Edits to a minibinder against an anti-sigma factor antagonist

The target is an anti-sigma factor antagonist from Chloroflexota, possibly a single domain of it.

Target sequence: MAAANIVVNVRQISTKVGIIDIQGEVSASAEKALMDAYAQIGIASTRVIILNFTQMGYMNSSGIGLLVTLLIRVNRQKQHLQAYGLSEHYQQIFKLTRLSDVIHLYATEQDALQVAHTL

Starting binder: DENFEKMVEAFQKKIKKAYRKIFNFFEEEDEEEEEDEEEEEELEKMEKDLRKLVEENADLLEEEFEKEKQ

Backbone model:
Amino acid sequence: MAAANIVVNVRQISTKVGIIDIQGEVSASAEKALMDAYAQIGIASTRVIILNFTQMGYMNSSGIGLLVTLLIRVNRQKQHLQAYGLSEHYQQIFKLTRLSDVIHLYATEQDALQVAHTL
Amino acid sequence: DENFEKMVEAFQKKIKKAYRKIFNFFEEEDEEEEEDEEEEEELEKMEKDLRKLVEENADLLEEEFEKEKQ
């Protein structure tokens, strides 16, 4: 089995807000790491999950599909999914696949956290 | 280029419709105390369909962007 080229870290900012830091490649092989990170955050009273893509180097269509699965799980739990740090290339992909309609994109962690405090 | 734009518009329309369908389902779920097996199967199908649509759109986008890079 090929090793996944991803490192995922969880930062619990408060009881309500968590950040998932993503480094490397988001593809089909990233599923366990990403879903384990969500489970780690989603156990508490978390209301907002923020995806930090600033150190992501690559994402393919299977990785996009994993984000759809994550989005559906987040919305079933009545949580909010945010993201920041996407390159212009991936921002365009999110726009064209309409992911940016349902995963709100921000320029910085501080911008995302300001909105998260209102949710 | 025209065919690509029309393909993207068709995907976006289907994806938007699929999102609306799933989110409306969640709103109706909150209003009802019990759901039956058919409703759960319908949600699973809608989720699978949405994921496939988004992945197919993303695949085609990546292929087009790769052509421009070369």

All structures and effects described here are model predictions, untested by experiment.

Trial 1 is Y19R, in the binder's first helix, where the tyrosine rests against target R98 and V102. Predicted binding is about the same, so the starting design remains the running best. The binder shifts, and R19 lies against target D101 and V102. Its long side chain may replace enough of the ring's packing to break even.

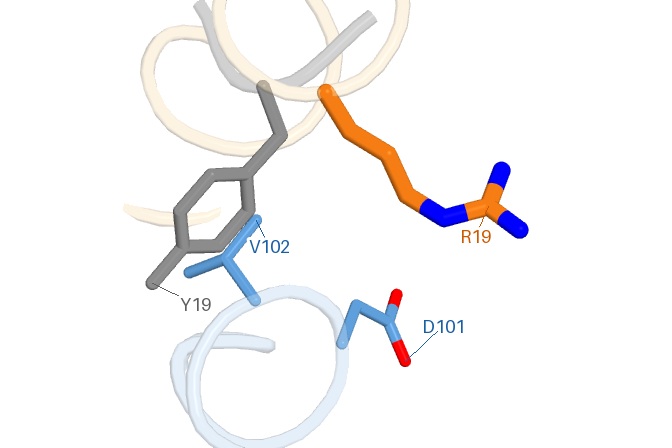
Y19R beside target D101 and V102, with the old binder laid onto the new pose; close-ups show old side chains in gray, new ones in orange and target residues in blue. Only one of the repeated predictions is pictured each time, with dashes for its possible hydrogen bonds; the discussion ignores those that don't recur across predictions.

Trial 2, K16V+Y19W, changes that tyrosine and a nearby lysine whose positive charge sits close to target R98. The modelled interaction is essentially unchanged, and neither edit is kept. V16 still touches R98, without the like charge. W19 reaches target V68, L71, R98, L99 and V102 and hydrogen-bonds to the T97 backbone. Contacts lost elsewhere may offset these gains.

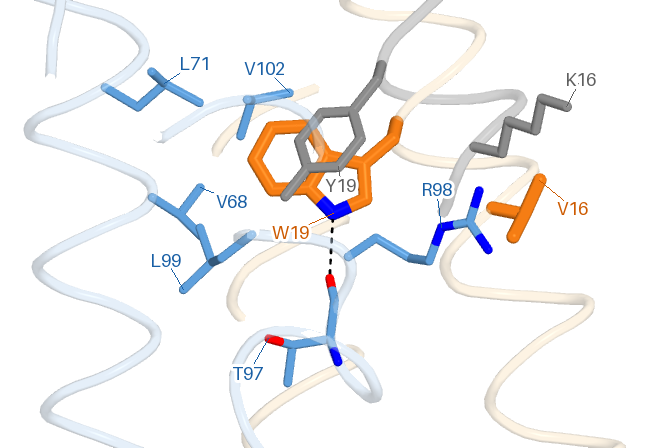
K16V+Y19W with target V68, L71, T97, R98, L99 and V102.

Trial 3 makes E47I+E55D in the second helix, where E47 leans on target I72 and E55 on S61 and G65. The predicted effect is strongly negative. No reliable binding arrangement emerges, so the contacts cannot show which shorter side chain is responsible.

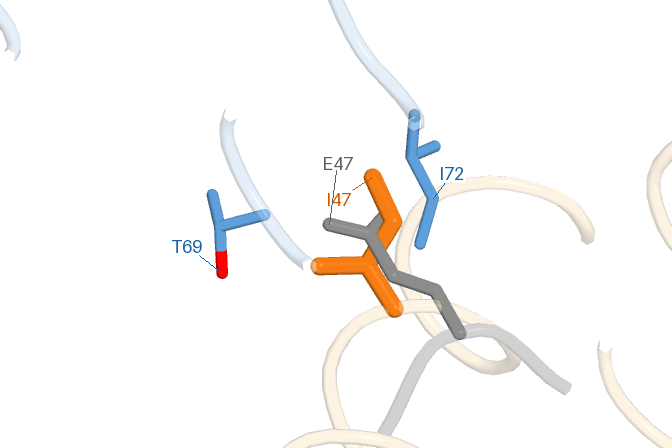
E47I with target T69 and I72.

Trial 4 is I22F+E55S. I22, in the first helix, meets target I72, while E55 covers S61 and G65. The pair is predicted to diminish binding. F22 spreads across target L71, I72 and N75, S55 has no lasting contact, and the binder moves. The ring may displace its neighbors, or the serine may be too short.

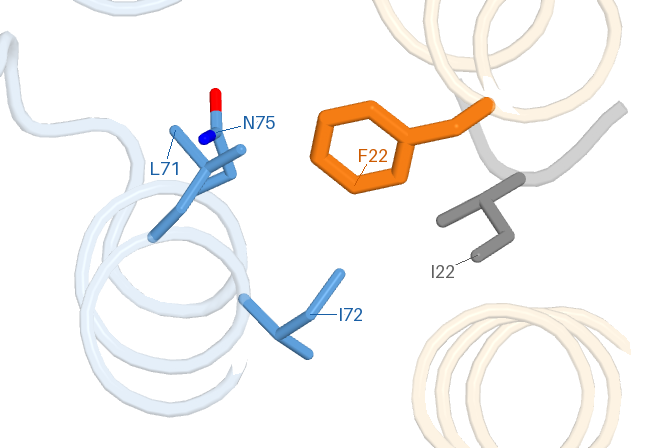
I22F with target L71, I72 and N75.

In trial 5, Q12W+F26E, both edits fall in the first helix. Q12 hydrogen-bonds to the target's L96 backbone and touches R98, and F26 lies over I72, N75 and R76. The modelled interaction gets much weaker, with no dependable placement of the binder. Losing the glutamine's hydrogen bond or putting a charge in place of the ring could each be costly.

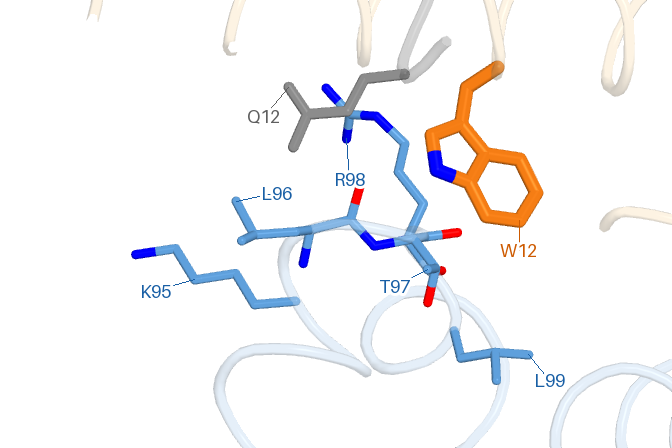
Q12W laid onto the earlier design's pose, with target K95, L96, T97, R98 and L99.

Trial 6 tests E62T+F65I late in the second helix, where E62 grazes target M59 and F65 sits against H89, Q92 and I93. The predicted effect is negative. I65 retains H89 and Q92 but loses I93, which T62 only brushes. Shorter, branched side chains may cover this patch less well, and they also tend to suit helices poorly.

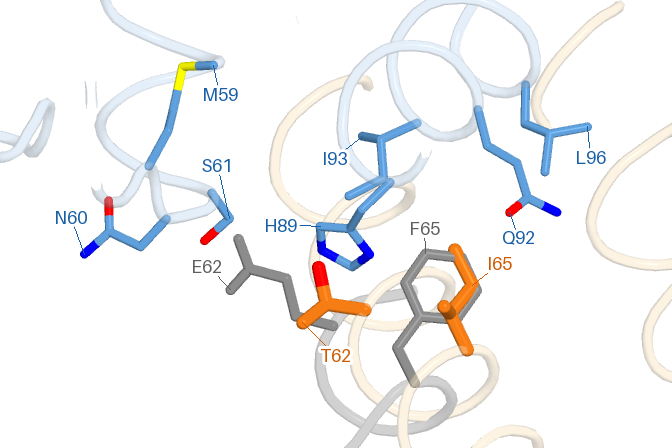
E62T+F65I with target M59, S61, H89, Q92 and I93.

Trial 7, E55W, replaces only the glutamate lying over target S61 and G65. It is predicted to diminish binding. W55 gives up both contacts and just skims target S62, suggesting that the rigid ring cannot settle against this stretch of helix.

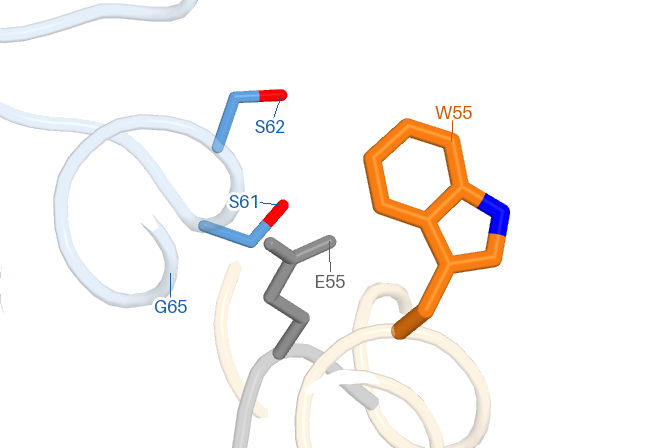
E55W with target S61, S62 and G65.

Trial 8 combines K16Y+L50G, altering the lysine beside target R98 and a second-helix leucine that meets V68. Predicted binding falls sharply, and the model finds no convincing complex. Glycine removes nonpolar packing and tends to loosen helices, a plausible cause, although the tyrosine could also contribute.

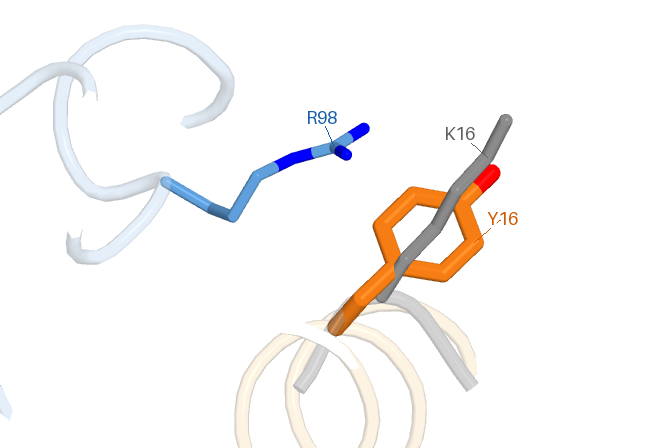
K16Y with target R98.

Trial 9, E55M, again replaces the glutamate over target S61 and G65. The modelled interaction gets stronger, and this design becomes the running best. M55 holds both contacts, while binder R51 picks up target V68 and binder L61 picks up I93. Glycine leaves the target's helix backbone exposed, and a flexible, uncharged side chain probably lies there more comfortably than a carboxylate or a bulky ring.

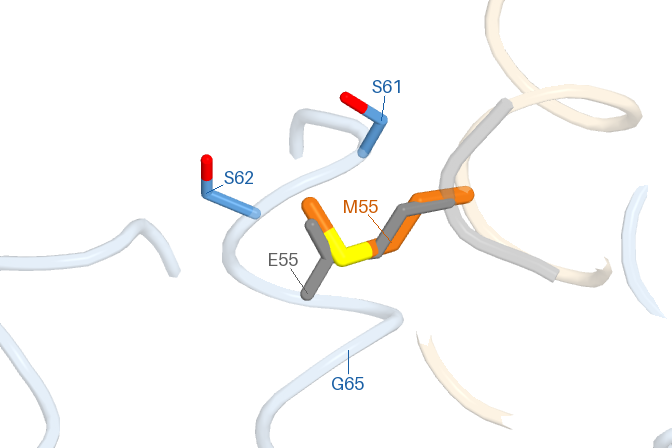
E55M with target S61, S62 and G65.

Trial 10 adds F26L+F65R. F26 contacts target I72, N75 and R76, and F65 contacts H89, Q92 and I93. The predicted effect is positive, so both edits join E55M in the running best. L26 keeps N75 and R76, and R65 rests on H89 and hydrogen-bonds to it. The polar bond may help, or leucine may fit more easily; their shares cannot be separated.

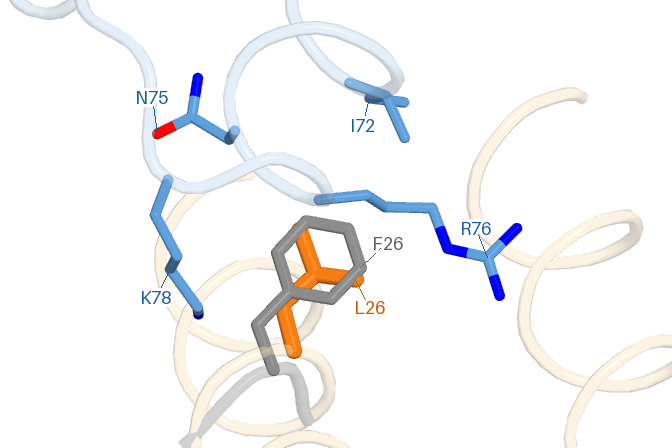
F26L with target I72, N75, R76 and K78.

Trial 11 is Y19A+D30A. Y19 touches target R98 and V102, and D30, in the loop between the binder's helices, forms a salt bridge with K78. These edits are predicted to diminish binding greatly, and the binder's position becomes uncertain. Alanine can supply neither the ring's bulk nor the charge pair, and either loss could matter.

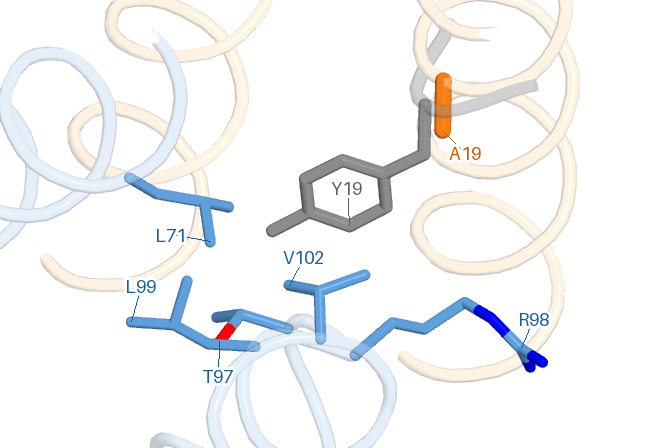
Y19A laid onto the earlier design's pose, with target L71, T97, R98, L99 and V102.

Trial 12 makes V8I+L50I. V8, early in the first helix, now only grazes target L96, while L50 sits against V68. The predicted effect is neutral, and the running best stands. I8 makes no persistent contact, and I50 lightly touches V68 and I72. These conservative swaps seem to be tolerated without adding useful packing.

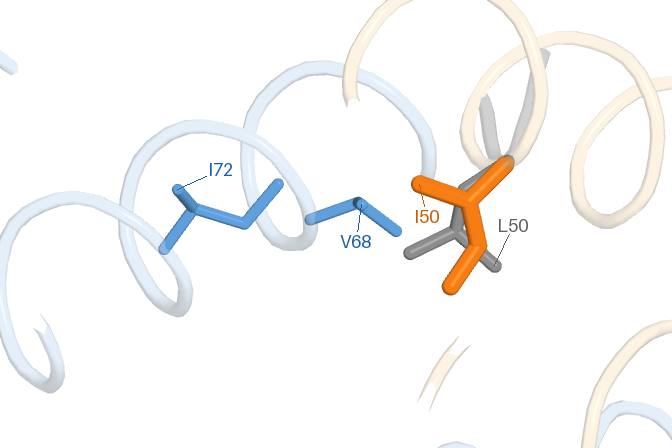
L50I with target V68 and I72.

Trial 13 is E47Y+R65S. In the running best, E47 hydrogen-bonds to target T69 and touches I72, and R65 bonds to H89. The modelled interaction weakens severely, leaving no trustworthy complex. The pair may disrupt polar anchors at both sites along the second helix.

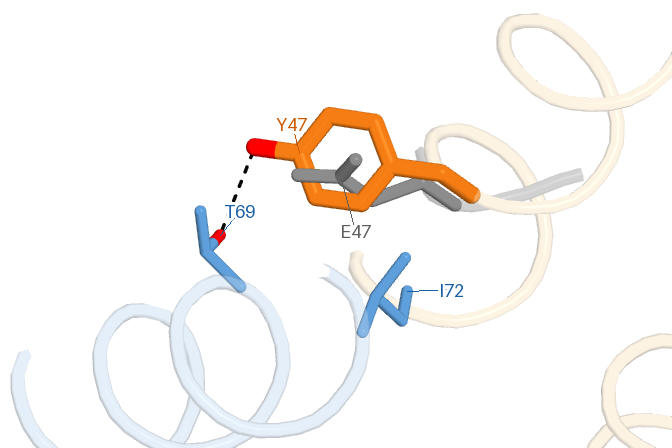
E47Y with target T69 and I72.

Trial 14, Y19V+L26H, changes the tyrosine at target R98 and V102 and the leucine at N75 and R76. The predicted effect is heavily negative, with no well-defined binding position. Valine, like alanine, may lack the reach that tyrosine, arginine and tryptophan share, but the more polar histidine is also a suspect.

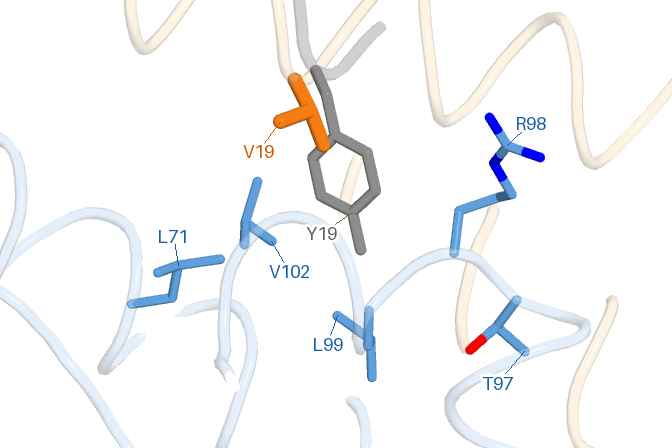
Y19V with target L71, T97, R98, L99 and V102.

Trial 15 is L26R alone, replacing the leucine against target N75 and R76. The modelled interaction gets far weaker. R26 hardly reaches N75, binder E29 and L43 lose their contacts with target R76, and binder D30 no longer packs against K78. A positive charge near R76 and K78 probably pushes this end of the binder away.

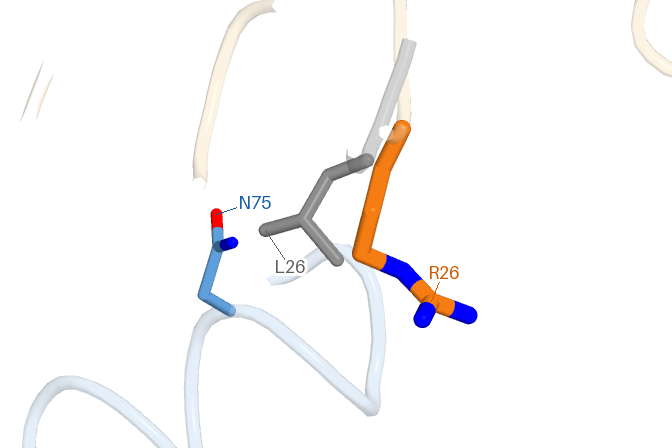
L26R beside target N75, with the old binder laid onto the new pose.

Trial 16 makes L50Y+N57L in the second helix. L50 contacts target V68, while N57 touches T97 and hydrogen-bonds to the L96 backbone. The pair is predicted to boost binding and enters the running best. Y50 spans V68 and I72, L57 stays on T97 without the hydrogen bond, and binder Y19 gains a hydrogen bond to target N75. Broader coverage of nonpolar surface is a likely reason, though neither edit is tested alone.

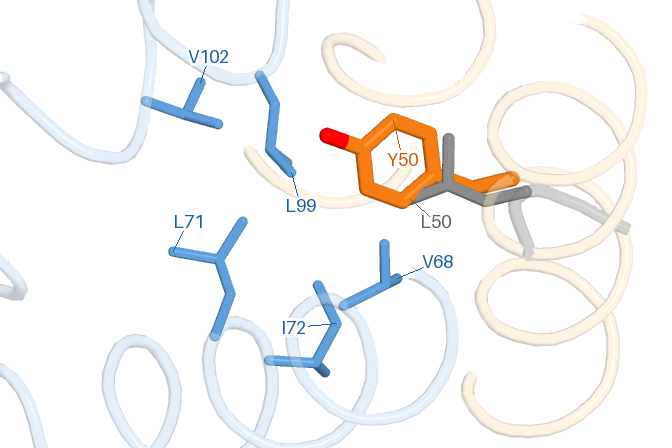
L50Y with target V68, L71, I72, L99 and V102.

Trial 17, I22K, replaces the first-helix isoleucine resting on target I72. Predicted binding drops steeply. K22 makes only glancing contact with I72 and N75, and binder Y19 and L26 lose their contacts with N75. A charged side chain appears to be a poor partner for the nonpolar I72.

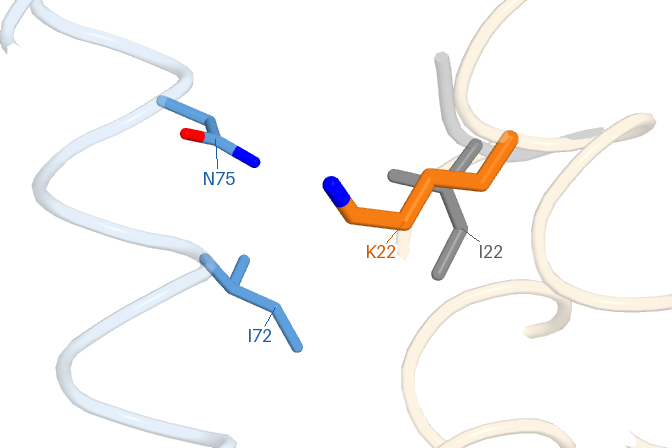
I22K with target I72 and N75.

The overall best is the design from trial 16, carrying F26L+L50Y+E55M+N57L+F65R. Its interface is modelled with confidence, and its predicted binding is far stronger than that of the starting design.

Final binder: DENFEKMVEAFQKKIKKAYRKIFNFLEEEDEEEEEDEEEEEELEKMEKDYRKLVMELADLLEEEREKEKQ

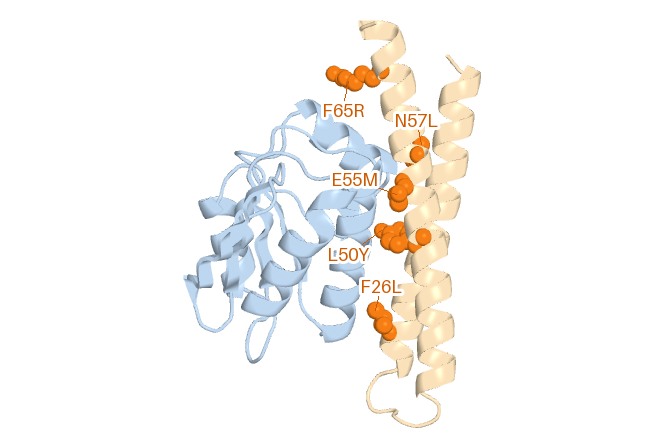
The whole final complex, with the target in pale blue, the binder in pale orange and side chains that differ from the start as orange spheres.

The predictions favor a binder whose two helices cover the target's V68, I72, T97 and V102 with largely nonpolar side chains. Binder I22 and Y50 meet I72, Y50 and V54 meet V68, and I15, V54 and L57 meet T97, with L61 on neighboring I93 and L96. Position 19, over V102, appears to need a large side chain, though not necessarily an aromatic one. The clearest single-edit gain is a flexible, uncharged methionine at 55, over target S61 and G65.

Around this core, the favored design has polar partners: binder Q12 for the target's L96 backbone, E47 and R51 for T69, D59 for S61, E62 and R65 for H89, and E40 for R76. Their individual importance is not established. The predictions argue most directly against positive charge at binder positions 22 and 26 and tryptophan at 55. On the weaker evidence of paired edits, they also discourage small side chains at 19, 55 and 65, glycine at 50, and replacing Q12 or E47.